# Fitting a helical minibinder to a Utp12 domain

A glutamine sits midway along one helix of the target, where the polar and nonpolar parts of the binding site meet. The target is the small-subunit processome Utp12 domain-containing protein from Strongyloidea, and the binder is a three-helix miniprotein of 65 residues. Nothing here rests on a binding experiment: every structure and every effect is a prediction.

Target sequence, possibly a single domain of the protein: MASLRLNDTKLIQQTMESTELNQVALVVQALPINYAEKLLKWMADGQVVANSPHVHFYMIWLRHILNVHGMRLKGRTDVAILTGIQQIVAHHTQLISKLADQNKFALRYILAARKQKANRNVESMEC

Starting binder: DKELRETVKEAFKKYKGKTAQEIANNTLELIDLIEKAKKDGDDELAEIYEEYLEIMMKIVYLIFA

Predicted starting complex, target first:
Amino acid sequence: MASLRLNDTKLIQQTMESTELNQVALVVQALPINYAEKLLKWMADGQVVANSPHVHFYMIWLRHILNVHGMRLKGRTDVAILTGIQQIVAHHTQLISKLADQNKFALRYILAARKQKANRNVESMEC
Amino acid sequence: DKELRETVKEAFKKYKGKTAQEIANNTLELIDLIEKAKKDGDDELAEIYEEYLEIMMKIVYLIFA
Repeated sequence: MASLRLNDTKLIQQTMESTELNQVALVVQALPINYAEKLLKWMADGQVVANSPHVHFYMIWLRHILNVHGMRLKGRTDVAILTGIQQIVAHHTQLISKLADQNKFALRYILAARKQKANRNVESMEC
Repeated sequence: DKELRETVKEAFKKYKGKTAQEIANNTLELIDLIEKAKKDGDDELAEIYEEYLEIMMKIVYLIFA
């Protein structure tokens, strides 16, 4: 019953949110590939990812999962899951572009969750 | 990025269907958004779109390659 804990949306969110960016790649590298597939399926459901303050945090995880496990996922992962993930990325792209047109302050606040990338070059005053 | 646009268009010529067209359109929109953000001088926004494009290109590989 190794998979029973991945159905807990709150625990998954807390684990991802508590992981620093410089450790996400290491965690993903240590992650068994069936867990990587379960995380992809969880993200493809879309309900949690629709909350905008956390969404680029999920994009960071998604990027690392695909970078580390992508070749091994070839032929394993259901095309429907992959299609769902691309739709999430596209939806969030539209949300970001709408915020960029309407309210750059709100956009920058949402993107501040990405400070785990240790990007000291965030030039919020340059606007 | 004109060169990237042509690469995406060539990659999708081999694949026909509703899903392939949807993914192609979404990928090309990201490229357009990257160029717009760079023209507007918003390099932070362009970086975000570039990360999303990286994700999209890997999804394309997993589905179509």

That glutamine is target Q86. E22 and N26 of binder helix 2 hydrogen-bond to it, while binder I23, M56 and I59 gather around it. Binder helix 3 carries most of the nonpolar contact, from target L111 at one end to V79 and L82 at the other. Every replacement is in the binder, and each candidate is built on and compared with the best design so far.

## Helix 2 and the N-terminus

The first candidate is L30F, at a helix 2 leucine that rests against target T93. Predicted affinity falls sharply. The phenylalanine still reaches T93, but hydrogen bonds are lost from binder N26 to target Q86 and from binder E54 to target N67. The rigid ring is probably too bulky here and shifts the way both helices sit.

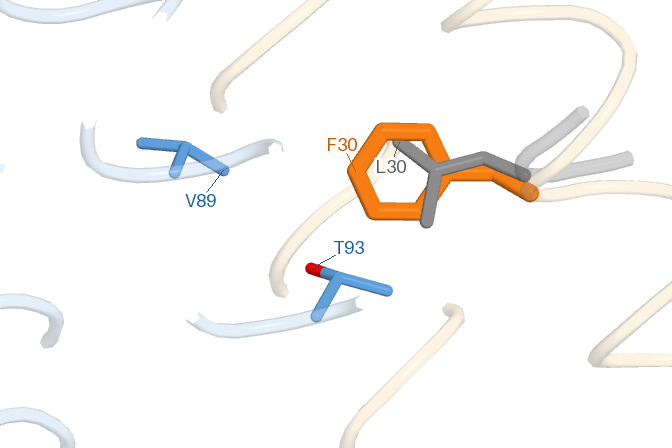
L30F beside target V89 and T93, with the old side chain in gray, the new one in orange and target residues in blue. In every panel, a dashed line is a polar contact in that particular model; a bond that most other predictions lack is treated as absent in the text.

D1S changes the N-terminal aspartate, which has no lasting contact with the target. Predicted affinity rises, and D1S is carried forward. The serine has no partner on the target either, so the contacts do not explain the gain.

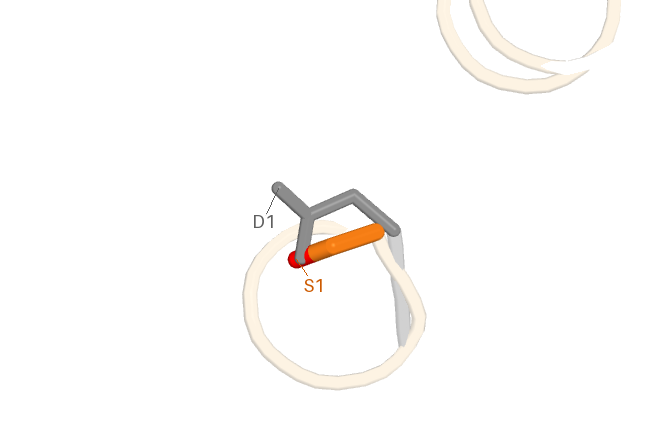
D1S, with no target residue near enough to draw.

## Along the two contact helices and their connecting loop

K58F replaces a helix 3 lysine that lies against target L66 and N67 and hydrogen-bonds to the latter. Predicted affinity is essentially unchanged, and the lysine stays. The ring keeps L66 and exchanges N67 for G70. A glycine leaves room for a flat ring, so the new packing may roughly repay the lost hydrogen bond.

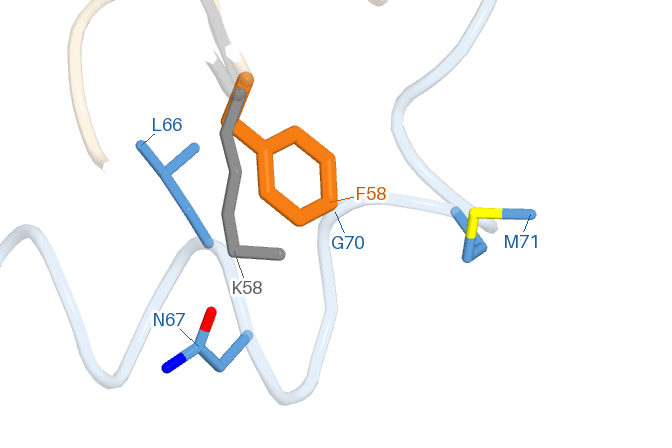
K58F with target L66, N67, G70 and M71.

L30E puts an acid in place of the leucine on target T93. Predicted affinity holds level, and the replacement is not kept. The glutamate both touches and hydrogen-bonds to T93, while target Q86 trades binder E22 for T27 and the backbone of I23 as hydrogen-bond partners. Set beside L30F, this suggests that shape matters more than hydrophobicity at position 30.

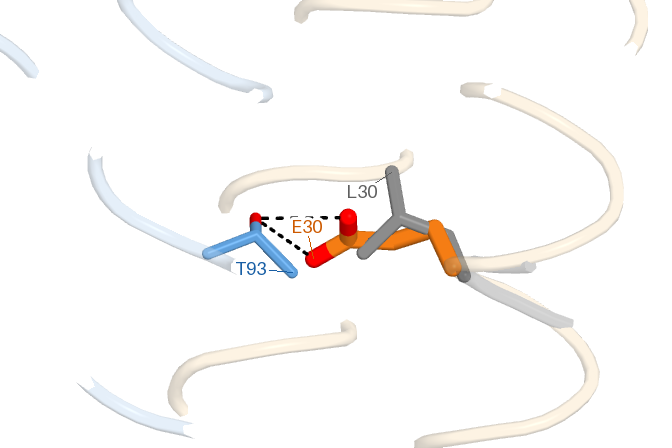
L30E next to target T93.

In the loop between helices 2 and 3, D42W removes an aspartate that currently forms a salt bridge with target R108. There is no real change in predicted affinity, so the aspartate remains. The tryptophan settles against target A100, perhaps swapping one modest peripheral contact for another.

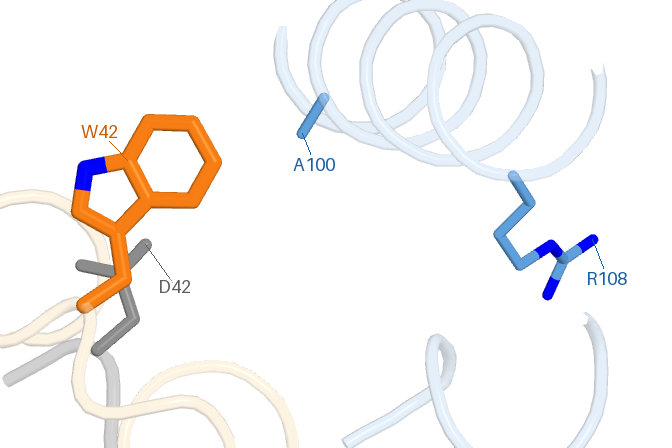
D42W with target A100 and R108.

L33F enlarges the helix 2 leucine that meets target S97. Predicted affinity stays about where it was, and the leucine is retained. The ring spans target T93 and S97, and binder Y49 gains a hydrogen bond to the S97 backbone. There seems to be room for an aromatic here, though little reward.

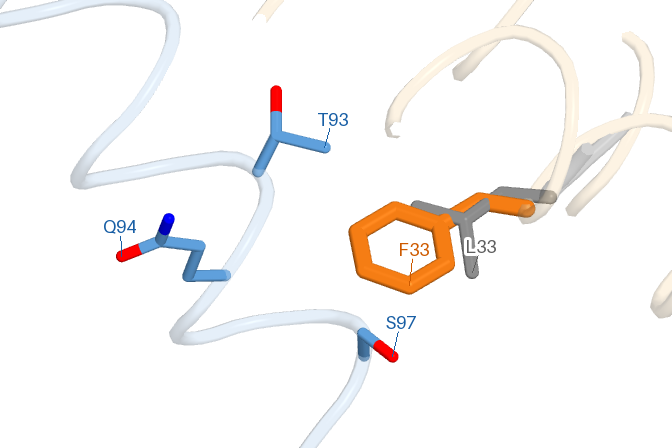
L33F near target T93, Q94 and S97.

L33E gives the same position, over target S97, a negative charge. Predicted affinity decreases, even though the glutamate hydrogen-bonds to S97 and touches T93. That bond may not cover the cost of stripping water from a carboxylate, and target D101, a turn further along, could repel it.

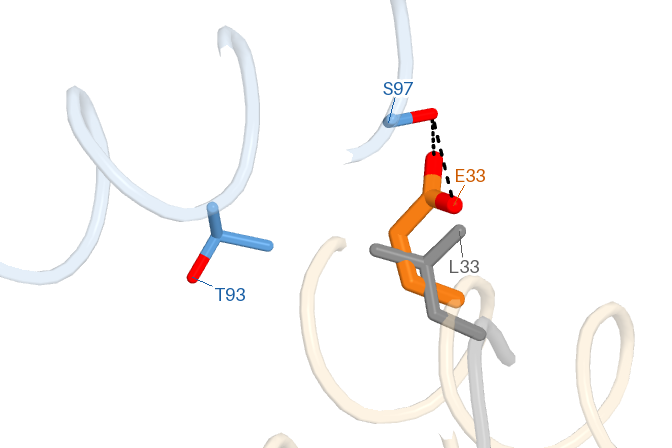
L33E with target T93 and S97.

T27S/D42N/K58F combines changes to a threonine with no steady partner, the aspartate paired with target R108, and the lysine on target L66 and N67. Predicted affinity is higher, and this becomes the best design so far. Binder S27 has no steady partner either, N42 only grazes target L111, and F58 lies over target L66 and G70. Binder I55 moves from target M59 to L66, while binder M56 and E51 gain packing against target A90 and R63, respectively. A snugger helix 3 is a plausible reason. K58F alone made no difference, however, so the gain cannot be assigned to any single replacement.

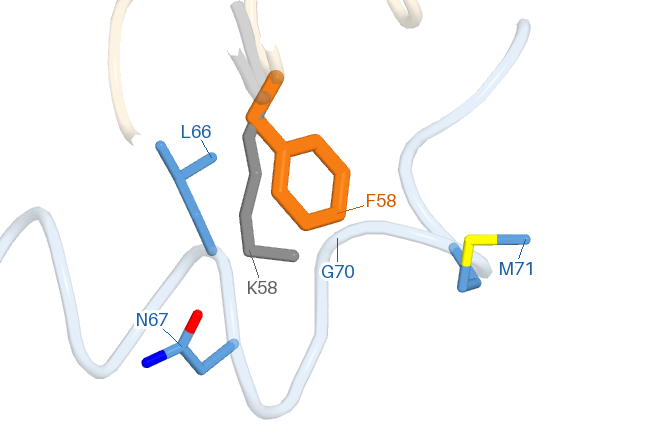
K58F, from the combined candidate, with target L66, N67, G70 and M71.

## The flanks of helix 3

L45W/E54A/Y61L alters a leucine that brushes target I96, A100, L107 and L111, a glutamate salt-bridged to target R63, and a tyrosine lying on target M71 and K74. Predicted affinity is lower. The tryptophan makes firmer contact with I96 and A100, but the alanine cannot pair with the charge of R63, and the new leucine scarcely reaches K74. Those losses may outweigh the added packing, although their effects cannot be separated.

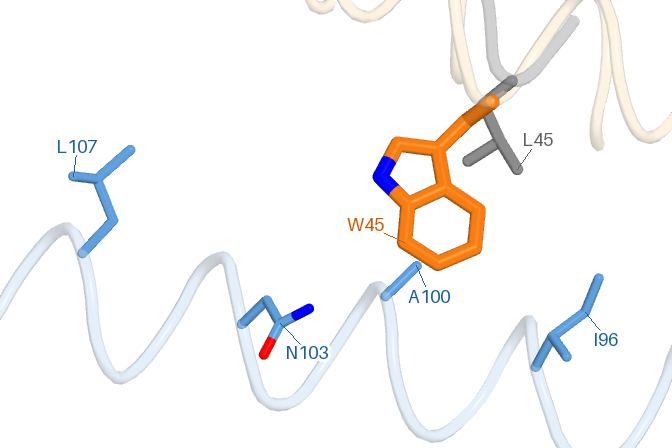
L45W among target I96, A100, N103 and L107.

Next comes I23L/L33H/E51Q. The isoleucine touches target Q86, the leucine touches target S97, and the glutamate bridges target R63 and R114. Predicted affinity hardly moves, and the set is left behind. Binder L23 and H33 keep the same partners, while Q51 stays against R63 without either salt bridge. These ion pairs may be worth little, as is common for those exposed to water.

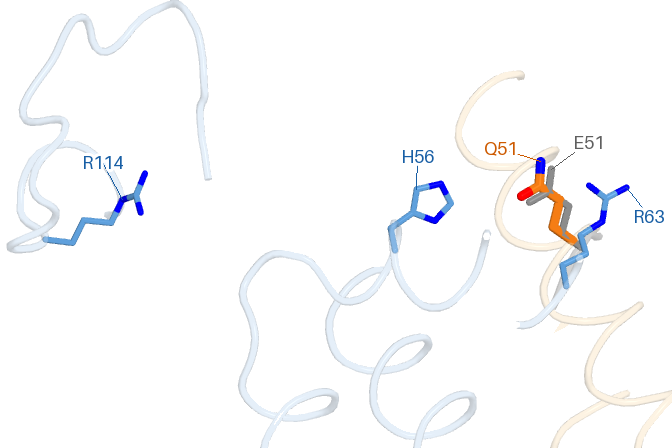
E51Q with target H56, R63 and R114.

E44Q/Y61H/A65E involves a glutamate paired with target K115, the tyrosine on target M71 and K74, and the terminal alanine, whose backbone hydrogen-bonds to K74. Predicted affinity is much the same, and none is adopted. The K115 salt bridge disappears, the histidine holds only M71, and the backbone bond survives, as it needs no particular side chain. Both ends of the helix appear fairly tolerant.

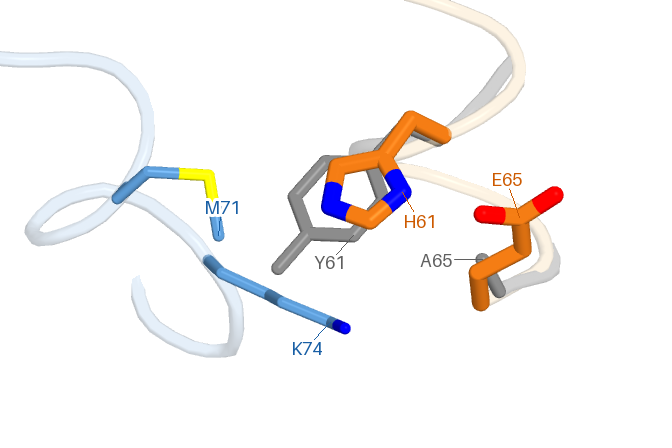
Y61H and A65E beside target M71 and K74.

## The nonpolar patch around target L82

K36M/I59L/A65H changes a lysine paired with target D101, an isoleucine nestled among target L82, I85 and Q86, and the terminal alanine bonded to target K74. Predicted affinity falls. The methionine loses touch with the target, whereas the leucine and histidine preserve the old contacts. The missing salt bridge is a likely contributor. Leucine's different branching could also matter, since binder E22 lets go of target Q87 and binder N26 of target A90.

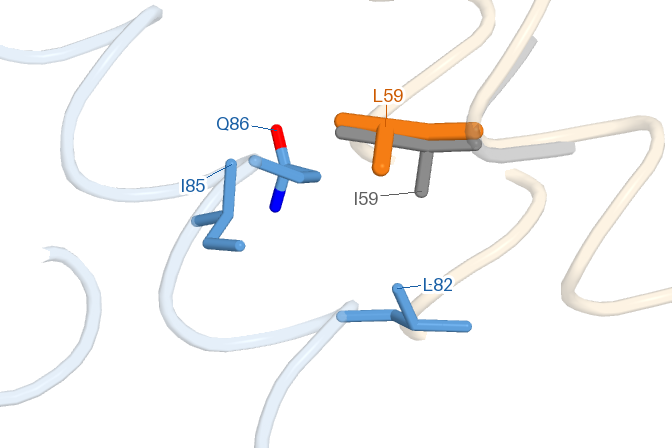
I59L against target L82, I85 and Q86.

In K2R/E29N/I63R, the outgoing residues are a helix 1 lysine with no stable contact, a glutamate hydrogen-bonded to target Q94, and an isoleucine covering target V79 and L82. Predicted affinity decreases steeply. Binder R2 remains unengaged, N29 just skims target T93, and R63 leaves the nonpolar pair to hydrogen-bond with target T83. Binder N26 also loses target Q86 and A90. Placing a charge at a hydrophobic patch is the most plausible cause, though it is not tested alone.

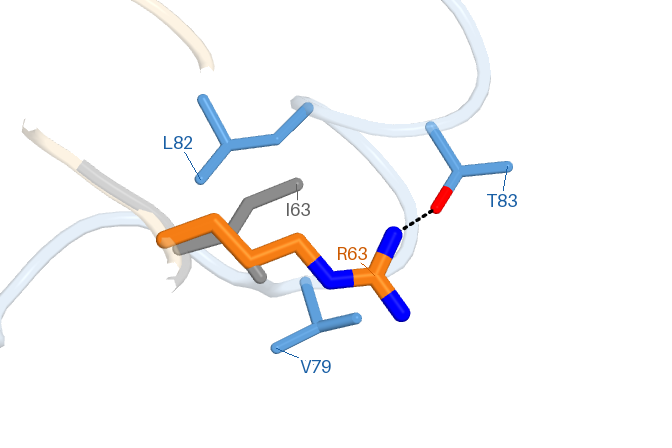
I63R with target V79, L82 and T83.

E29T/E54D/L62H shortens the binder's partners for target Q94 and R63. It also replaces a leucine that sits among target L73, K74 and L82 and makes a backbone hydrogen bond to K74. Predicted affinity is far lower. The aspartate keeps the R63 salt bridge, but the threonine loses Q94, and the histidine relocates to target N67 and G70, bonding to the backbone of L66. Helix 2 shifts too, with binder T19 now meeting target T83. Losing the leucine as an anchor may unseat the binder, although the other replacements could share the blame.

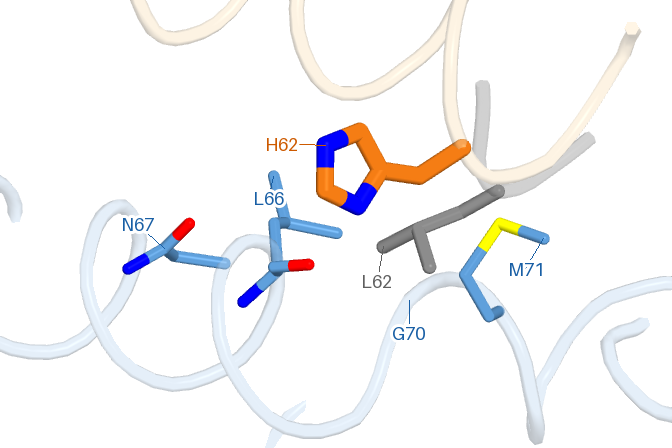
L62H with target L66, N67, G70 and M71, the old binder superimposed on the new pose.

## Positions in and around the binding face

E50S affects a helix 3 glutamate that makes no persistent contact with the target. Predicted affinity shows little change, and the glutamate stays. The serine is equally uninvolved, which fits a position outside the interface.

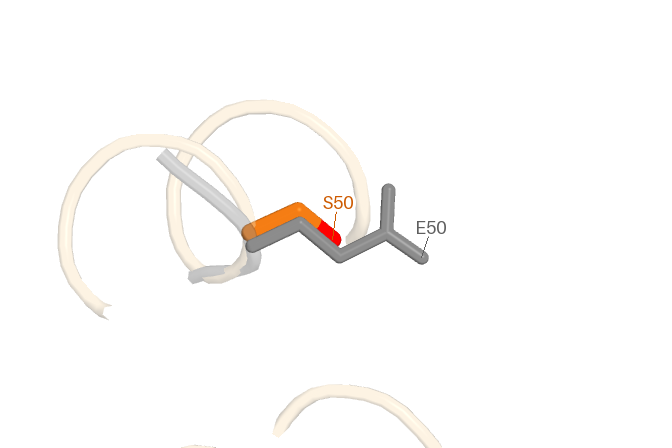
E50S, with no target residue within drawing range.

K18P replaces a lysine early in helix 2, also without a steady target partner. Predicted affinity remains level, and the proline is not kept. It makes no lasting contact, and is probably tolerated because the first turn of a helix has no need of the backbone NH that proline lacks.

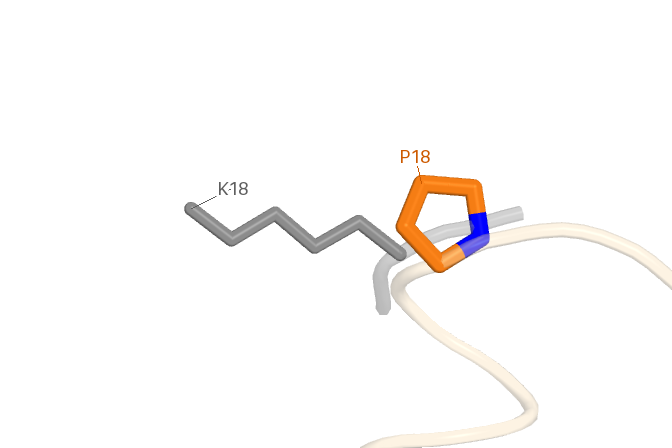
K18P, with no target residue close enough to show.

E29W/E54R/I59Q changes the glutamate bonded to target Q94, the glutamate paired with target R63, and the isoleucine on target L82, I85 and Q86. Predicted affinity falls a long way. The binder can no longer be placed reliably, so no new contacts can be read. An arginine facing R63 and a polar amide in the nonpolar patch are both reasonable suspects, and the bulky tryptophan may add to the trouble.

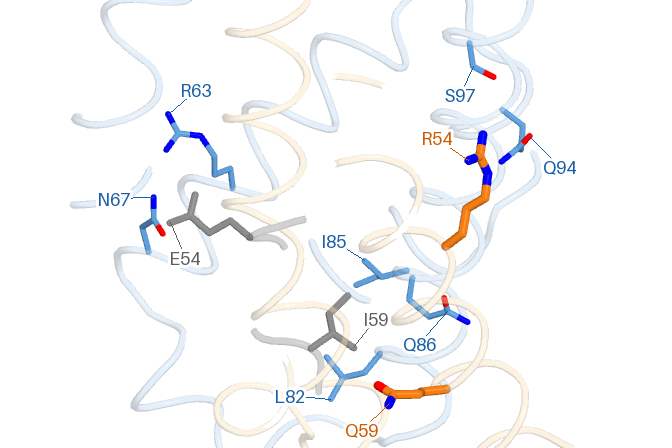
I59Q and E54R overlaid on the earlier design's pose, with target residues including R63, N67, L82, I85 and Q86.

R5K exchanges one base for another on helix 1, where the arginine has no regular target contact. Predicted affinity is about the same, and the arginine is retained. The lysine finds no partner either. Elsewhere, binder K36 comes near the like charge of target K104, at no evident cost.

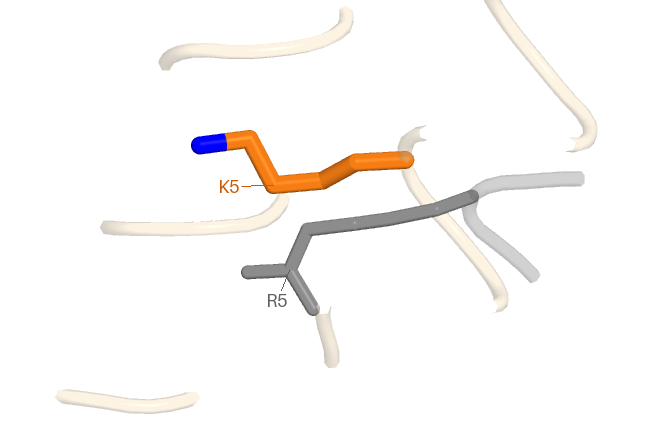
R5K, with no target residue near enough to appear.

## The interface as a whole

The best design overall is D1S/T27S/D42N/K58F, and its predicted affinity is much higher than that of the starting binder. Its interface is modelled with confidence, although of the replaced residues only F58 makes firm contact with the target.

Final binder: SKELRETVKEAFKKYKGKTAQEIANNSLELIDLIEKAKKDGNDELAEIYEEYLEIMMFIVYLIFA

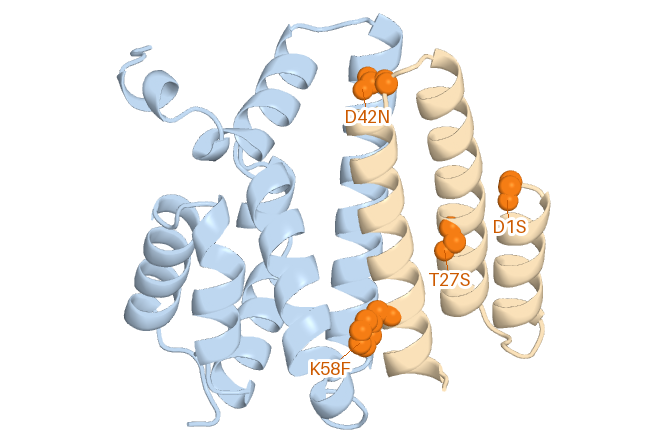
The final complex, with the target in pale blue, the binder in pale orange and the side chains that differ from the start as orange spheres.

The predictions favor a binder whose helix 3 presents an unbroken nonpolar face. Aliphatic residues at binder 59, 62 and 63 cover the patch around target L82. Binder Y49, Y52, I55 and M56, never varied here, extend that face over target L66, V89, H92 and I96. Phenylalanine at binder 58 suits target L66 and G70, with a predicted benefit seen only alongside S27 and N42. Serine at position 1 is also favored, for reasons the contacts do not reveal.

Around this core, the modelled interface uses polar residues at binder 22 and 26 for target Q86, and at 29 for target Q94. An acid at binder 54 facing target R63, a base at 36 facing target D101 and a ring at 61 over target M71 look worth keeping, though that evidence comes from combined replacements. The predictions argue against a bulky ring at binder 30 and an acid at 33. They also disfavor polar or charged side chains at 59, 62 or 63: every combination that included one has far lower predicted affinity.